# Nanobody edits against a Brucella phage tail assembly protein

The target is a phage tail assembly protein from Brucella.

Target sequence: MKTIQLDYPIEIDGKRIDALVLHRPKAKDMIAIGDHLPKIMALKDGDEDNAANMNADMFRAMVAFVGTLSDIGEVAAMELDFKDLIKGVEEATEVLGEPEASDGEEKTGA

Starting nanobody, numbered sequentially along the chain: QVQLVESGGGLVQPGRSLRLSCAASGYISGISGRAWYRQAPGKQRELVASIRLFGITDYADSVKGRFTISRDNGKNTVYLQMNSLKPEDTAVYYCNVGSERYWGQGTQVTVSS

Computed backbone of the complex, before any changes:
Amino acid sequence: MKTIQLDYPIEIDGKRIDALVLHRPKAKDMIAIGDHLPKIMALKDGDEDNAANMNADMFRAMVAFVGTLSDIGEVAAMELDFKDLIKGVEEATEVLGEPEASDGEEKTGA
Amino acid sequence: QVQLVESGGGLVQPGRSLRLSCAASGYISGISGRAWYRQAPGKQRELVASIRLFGITDYADSVKGRFTISRDNGKNTVYLQMNSLKPEDTAVYYCNVGSERYWGQGTQVTVSS
Repeated sequence: MKTIQLDYPIEIDGKRIDALVLHRPKAKDMIAIGDHLPKIMALKDGDEDNAANMNADMFRAMVAFVGTLSDIGEVAAMELDFKDLIKGVEEATEVLGEPEASDGEEKTGA
Repeated sequence: QVQLVESGGGLVQPGRSLRLSCAASGYISGISGRAWYRQAPGKQRELVASIRLFGITDYADSVKGRFTISRDNGKNTVYLQMNSLKPEDTAVYYCNVGSERYWGQGTQVTVSS
């Protein structure tokens, strides 16, 4: 699990949410986000200035992705500040791609 | 495999500017964040600046308004413009990609009279 602090906490039903707790995906999570993954993975080519990707379909995919892979769910994820949503997308992508082997921060000593 | 090479460090007087560059070899996903960290002698490595998807940036409080992170995806390069340098900015600066996944070897910045 990985915890992300929100720069802009939100309030849902009188409860303050100031962090996202990301979890390893279960099969149900992958089913829930499966139609969204191609859109998210298209961002892999590194064009953060790509205006074509700044559209409602992309942002819906991001909300589904972050909401499903976090403890807050999609309803709360709709309320995230855009900066925090982007943070969530990047970190959730790292969780999907990384095995939880014996972790050590890799220290190169260079 | 991604290799990161920093350049642009050096010795400068207080109040001057430096521009650090970090060139990457290999493929870097647009989703992966880029960042600069620094480590002064006897201190822990700390985040200085990061840049994410859609140009979203974060800065350490101690450098806000003085340092600017930017990137050029066409050259696979990330930059740190450091203005109004202070002696407390003296450190080895490290380029980072992918939430601490890939690191450069570091470039020394020394701010001294």

All structures and binding effects here are computed predictions, not measurements.

## 1. Position 54

The first candidate puts leucine in place of Phe54, a CDR2 residue that packs against target Met54, Met62, Phe82 and Ile86 and shares a backbone hydrogen bond with target Glu48. Predicted binding of the mutant is diminished.

No reliable pose emerges, suggesting that leucine cannot fill this hydrophobic patch as the ring does. The starting nanobody remains the working design.

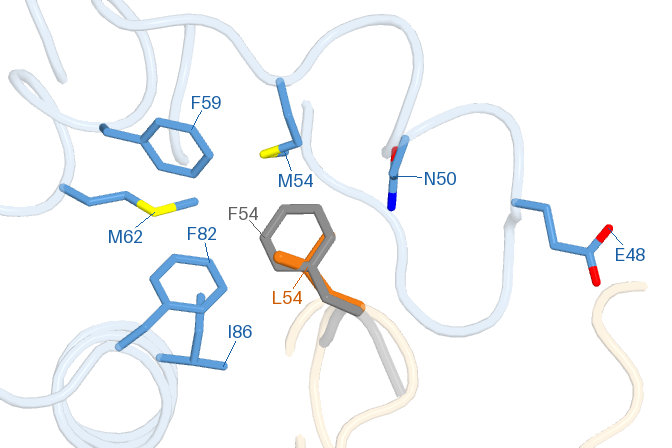
Leucine (orange) in place of Phe54 (gray), with target Met54, Met62, Phe82 and Ile86 in blue. The close-ups each come from a single predicted structure, whose polar contacts are dashed; the text follows the consensus of the predictions, so the two can differ.

## 2. Positions 32 and 33

CDR1 receives leucine in place of Ser32 and arginine in place of Gly33. The original residues graze target Glu94 and Glu90, respectively. The predicted effect is a probable wash.

The pose shifts and Leu32 rests against Glu94, but Arg33 forms no salt bridge with Glu90, which may explain the lack of gain. Neither edit is kept.

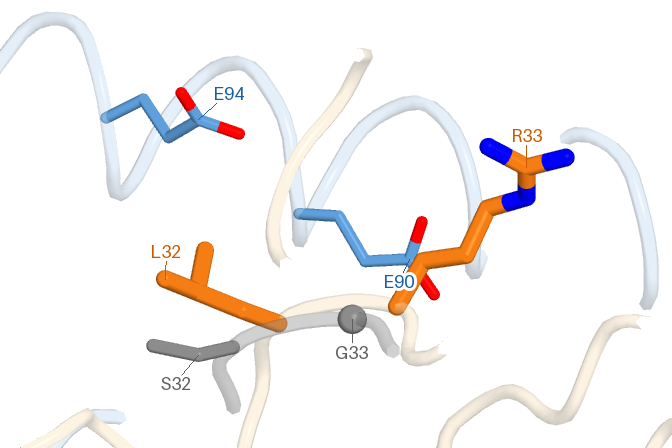
Leucine in place of Ser32 and arginine in place of Gly33, with target Glu90 and Glu94.

## 3. Positions 58 and 98

This candidate has leucine in place of Asp58 in CDR2 and arginine in place of Gly98 in CDR3. Asp58 forms a salt bridge with target Lys83 near the like-charged target Asp7, while Gly98 has no stable contact. The prediction places the pair far below the working design.

The complex cannot be modelled with confidence. Losing the salt bridge is a plausible cause, though Arg98 may contribute. Both edits are dropped.

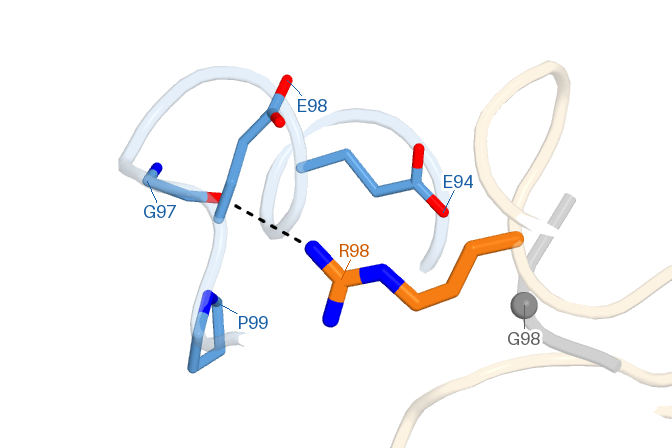
Arginine in place of Gly98, with target Glu94, Gly97, Glu98 and Pro99.

## 4. Position 31

The edit is proline in place of Ile31, a CDR1 residue lying against target Leu43 and Thr93. When we introduce it, we see tighter predicted binding.

In a shifted pose, Pro31 meets target Ile40 and Leu43, and binder Arg101 gains packing and a salt bridge with target Glu98. The compact, rigid ring may favor a better-fitting loop shape. Pro31 joins the working design.

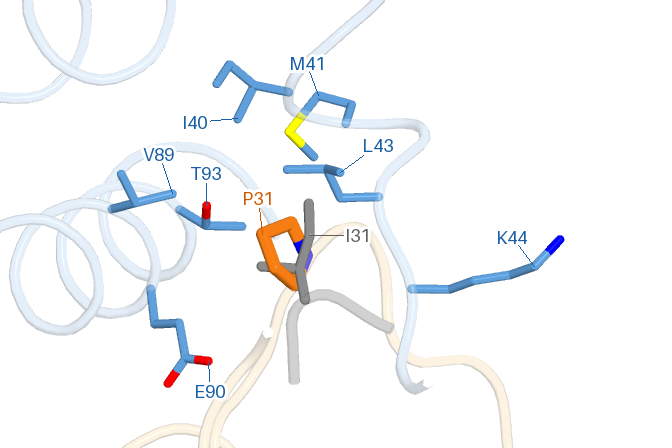
Proline in place of Ile31, with target Ile40, Leu43 and Thr93.

## 5. Positions 31 and 55

Arginine in place of Pro31 accompanies asparagine in place of Gly55 in CDR2. Pro31 contacts target Ile40 and Leu43, and Gly55 brushes target Glu48. Together, the edits weaken predicted affinity.

Arg31 lies along target Met41, Leu43 and Thr93 and hydrogen-bonds to the Met41 backbone, while Asn55 finds no lasting partner. The pose moves and binder Arg52 loses its salt bridge with target Glu91, possibly outweighing the new bond. Neither edit is retained.

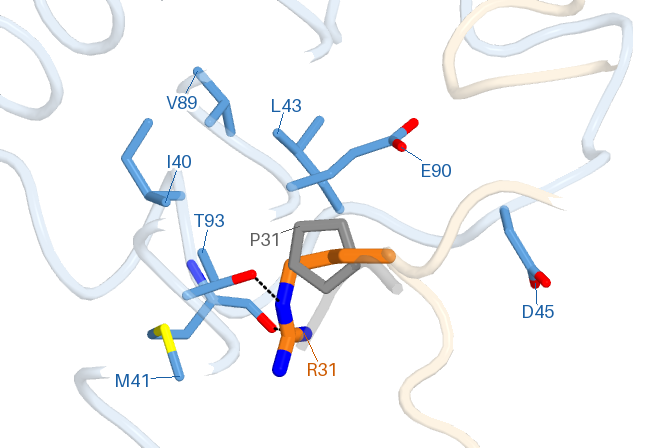
Arginine in place of Pro31, with target Ile40, Met41, Leu43 and Thr93.

## 6. Positions 31 and 101

Leucine in place of Pro31 alters the same contact with target Ile40 and Leu43. Glycine in place of Arg101 removes the CDR3 side chain paired with target Glu98. The takeaway is that modelled binding deteriorates.

Leu31 keeps both contacts and adds target Thr93, but Gly101 is disengaged, and the altered pose breaks the bonds from binder Arg52 and Ser99 to target Glu91. These polar losses may exceed the packing gain. Both edits are discarded.

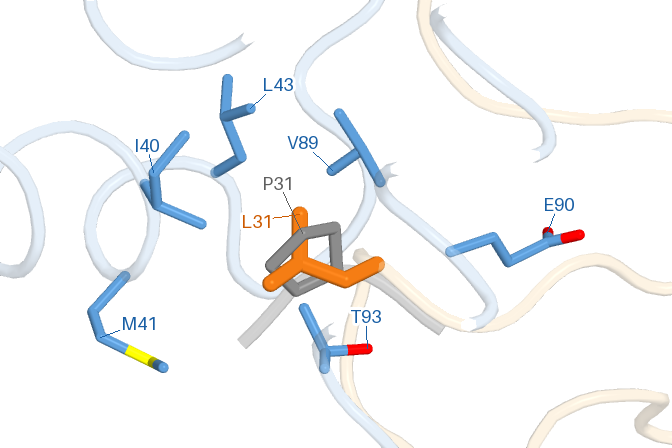
Leucine in place of Pro31, with target Ile40, Leu43 and Thr93.

## 7. Positions 31 and 58

Isoleucine returns in place of Pro31, beside target Ile40 and Leu43, with glycine in place of Asp58, the partner of target Lys83. This mutant's computed binding is greatly diminished.

Ile31 again meets target Leu43 and Thr93, and Gly58 makes no stable contact. Binder Phe54 adds target Asn50, while Arg101 stops packing against target Glu98. The drop exceeds what reversing the proline edit would suggest, so Asp58 probably matters. The working design stands.

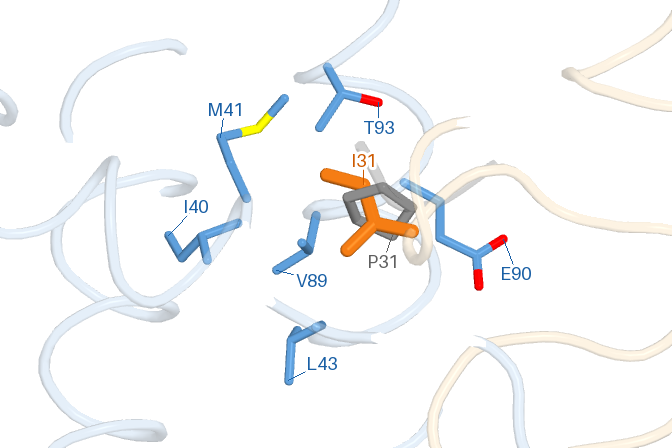
Isoleucine in place of Pro31, with target Ile40, Leu43 and Thr93.

## 8. Positions 98 and 99

CDR3 takes tyrosine in place of Gly98, which skims target Glu94, and threonine in place of Ser99, which hydrogen-bonds to target Lys2 and Glu91. The prediction is a probable impairment.

The binder repositions, with Tyr98 against target Glu91 and Thr99 against target Glu90. Trading hydrogen bonds for bulk seems ill suited to this acidic surface. Neither edit is carried forward.

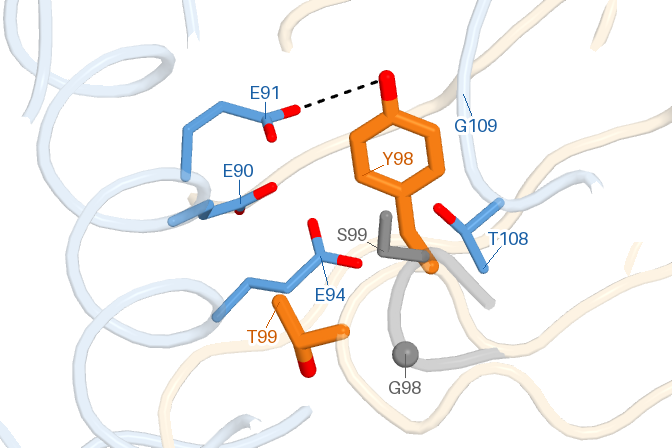
Tyrosine in place of Gly98 and threonine in place of Ser99, with target Glu90, Glu91 and Glu94 and the old binder laid onto the new pose.

## 9. Positions 98 and 102

The edits, both in CDR3, are proline in place of Gly98, in marginal contact with target Glu94, and isoleucine in place of Tyr102, which has no regular target partner. Computation ranks the candidate below the working design.

Neither new residue adds a contact, and binder Ser99 loses its hydrogen bond to target Glu91, perhaps because the loop changes shape. Both edits are set aside.

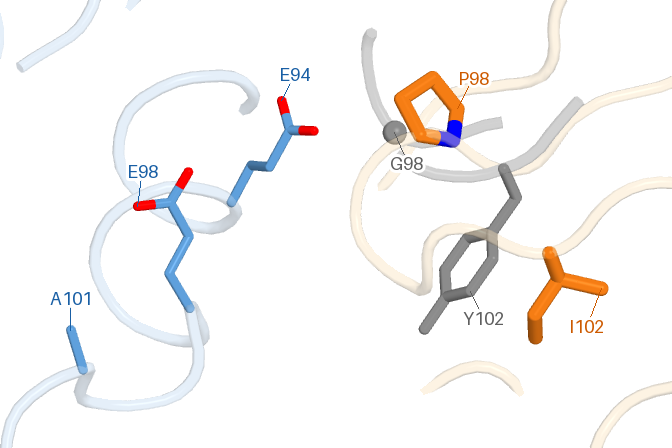
Proline in place of Gly98 and isoleucine in place of Tyr102, with target Glu94, Glu98 and Ala101.

## 10. Positions 32 and 53

This candidate has tyrosine in place of Ser32 and methionine in place of Leu53 in CDR2. Ser32 hydrogen-bonds to target Glu94, while Leu53 touches target Ile86 and bonds through its backbone to target Glu90. With both introduced, we see steady predicted binding.

Tyr32 covers target Thr93 and Glu94, and Met53 adds target Leu43. The shifted pose gives binder Ser29, Pro31 and Ser99 new contacts but separates Arg101 from target Glu98, so gains and losses may cancel. Neither edit is adopted.

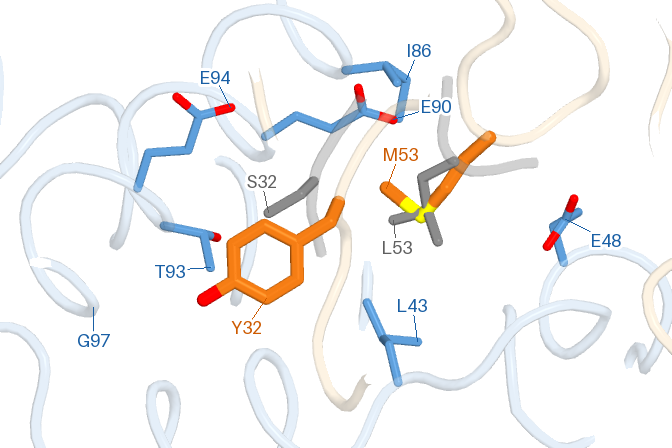
Tyrosine in place of Ser32 and methionine in place of Leu53, with target Leu43, Ile86, Thr93 and Glu94.

## 11. Positions 32 and 101

Lysine in place of Ser32 and histidine in place of Arg101 change the partners of target Glu94 and Glu98, respectively. The pair leaves expected affinity about as it is.

Lys32 forms a salt bridge with Glu94, whereas His101 only grazes target Glu94 and Glu100. One salt bridge plausibly compensates for the other. The working design is unchanged.

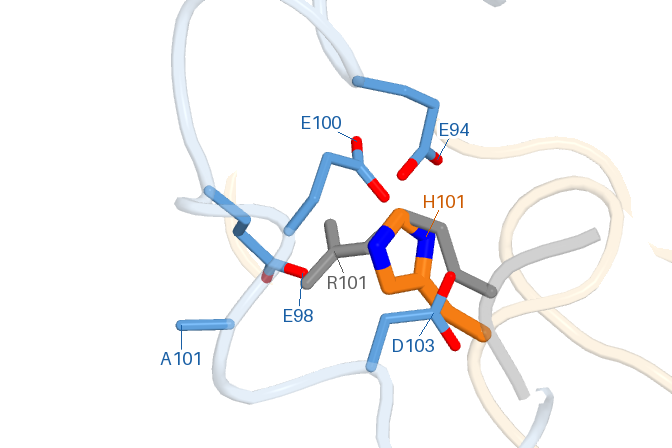
Histidine in place of Arg101, with target Glu94, Glu98 and Glu100.

## 12. Positions 52 and 53

CDR2 receives histidine in place of Arg52 and tyrosine in place of Leu53. Arg52 packs against target Ile86, Lys87 and Glu90, with salt bridges to Glu90 and Glu91; Leu53 contacts Ile86 and Glu90. The upshot is that predicted binding improves.

His52 stays against Lys87 and hydrogen-bonds to Glu90. Tyr53 keeps the backbone bond to Glu90, reaches target Leu43, Lys44 and Glu48, and hydrogen-bonds to the Lys44 backbone. Binder Ser29, Pro31 and Asp58 gain contacts with target Met41, Val89 and Lys87, respectively, though Arg101 loses its salt bridge. Polar rings may suit this mixed surface by both packing and bonding. The two edits are kept, their separate contributions unknown.

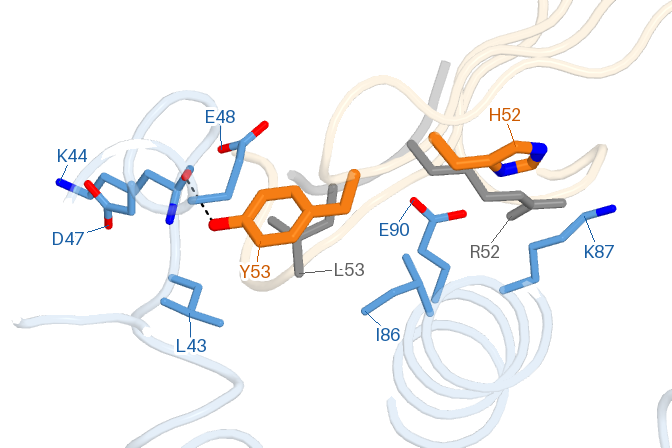
Histidine in place of Arg52 and tyrosine in place of Leu53, with target Leu43, Lys44, Glu48, Lys87 and Glu90.

## 13. Positions 33 and 56

Valine in place of Gly33 comes with leucine in place of Ile56 in CDR2. Gly33 scarcely reaches target Glu90, and Ile56 sits against target Lys83 and Ile86. Modelled binding of the mutant is enhanced.

Val33 remains peripheral, while Leu56 adds target Phe82. Binder Thr57 gains a backbone hydrogen bond to Lys83, and Ser99 loses its bond to target Lys2. Fuller hydrophobic packing may explain the gain, although valine could also shape CDR1. Both edits enter the working design.

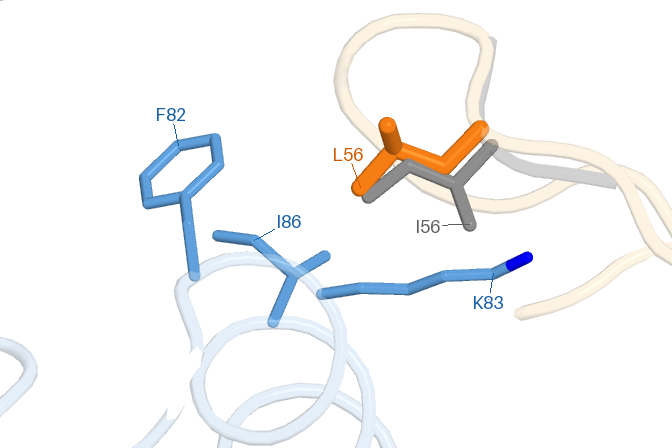
Leucine in place of Ile56, with target Phe82, Lys83 and Ile86.

## 14. Position 54

The edit is aspartate in place of Phe54, which now nestles among target Glu48, Met54, Phe59, Phe82 and Ile86. The predicted result is a probable impairment, and a large one.

No dependable pose is found. Aspartate likely leaves the hydrophobic patch unfilled and brings a negative charge close to Glu48. Phe54 stays.

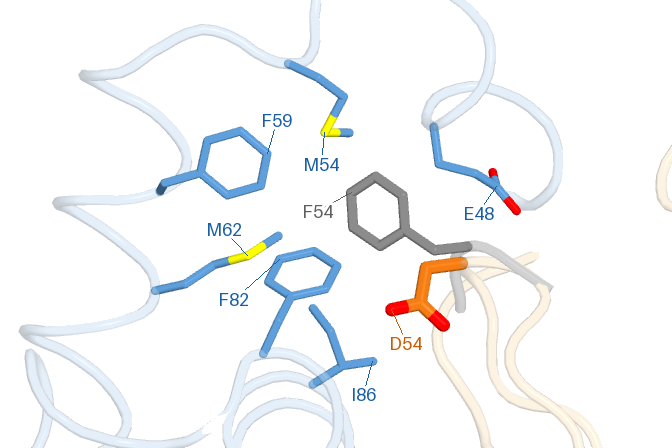
Aspartate in place of Phe54, laid onto the earlier design's pose, with target Glu48, Met54, Phe59, Phe82 and Ile86.

## 15. Positions 29 and 33

CDR1 takes phenylalanine in place of Ser29, which hydrogen-bonds to the backbone of target Met41, and arginine in place of Val33, which brushes target Glu90. The prediction puts this candidate far below the working design.

Phe29 meets target Met41, Leu96 and Gly97, while Arg33 only skims target Glu90 and Glu91. Binder Ser99 regains target Lys2 and Pro31 trades target Val89 for Thr93, but Gly30 loses its backbone bonds to target Met41 and Leu43. Since Arg33 is tolerated in candidate 2, disruption by Phe29 seems the likelier cause. Neither edit is kept.

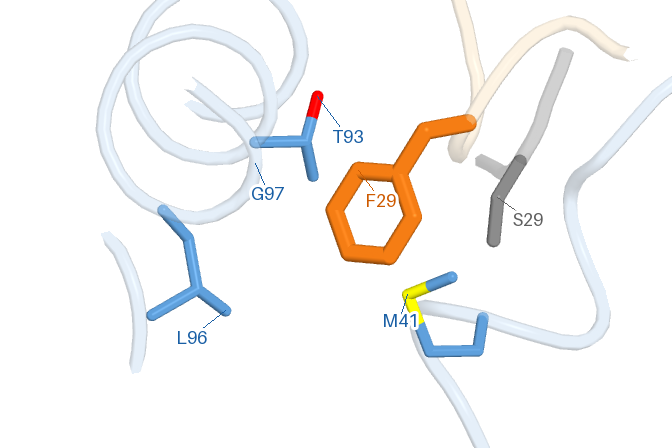
Phenylalanine in place of Ser29, with target Met41, Thr93, Leu96 and Gly97.

## 16. Positions 31 and 33

This candidate carries arginine in place of Pro31, now against target Leu43 and Val89, and asparagine in place of Val33, near target Glu90. On introducing them, we see much looser predicted binding.

The pose is too uncertain for contacts to explain the loss. As in candidate 5, a long, charged side chain may fit poorly at proline's hydrophobic site. Both edits are dropped.

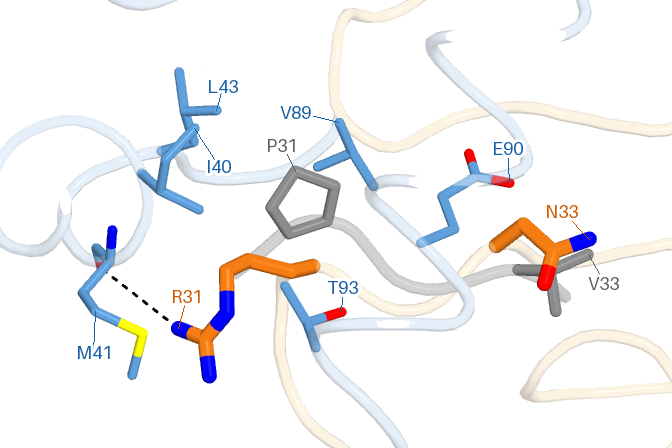
Arginine in place of Pro31 and asparagine in place of Val33, with target Leu43, Val89 and Glu90.

## What the predictions favor

The best design is candidate 13, which carries Pro31, Val33, His52, Tyr53 and Leu56 and is predicted to bind far better than the starting nanobody.

Final sequence: QVQLVESGGGLVQPGRSLRLSCAASGYISGPSVRAWYRQAPGKQRELVASIHYFGLTDYADSVKGRFTISRDNGKNTVYLQMNSLKPEDTAVYYCNVGSERYWGQGTQVTVSS

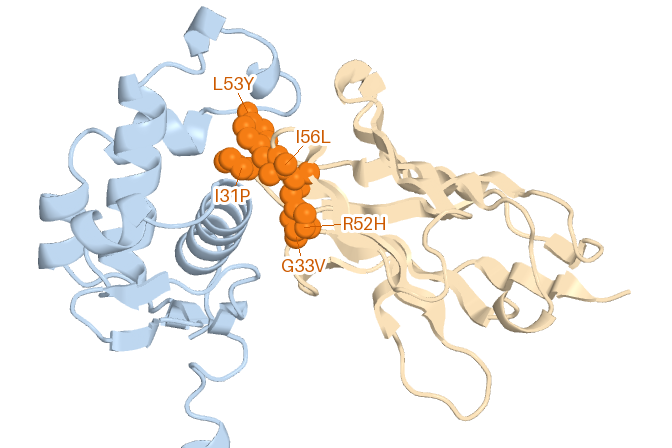
The final complex, with the target pale blue, the binder pale orange and side chains that differ from the start as orange spheres.

In CDR2, the predictions favor an aromatic ring at 54 and an aliphatic neighbor at 56 against the hydrophobic patch around target Phe82 and Ile86. They also favor the hydrogen-bonding rings His52 and Tyr53, tested only together, and apparently an acid at 58 facing target Lys83 and Lys87.

In CDR1, proline is preferred at 31 beside target Leu43, with small residues at 29 and 30 bonding to the target backbone. In CDR3, Gly98 and Ser99 appear to preserve a hydrogen bond to target Glu91. Binder positions 32 and 101 look more tolerant.

The predictions argue against leucine or aspartate at 54. With less certainty, because those edits come in pairs, they also argue against removing Asp58, placing arginine at 31, or adding bulk at 29 or 98.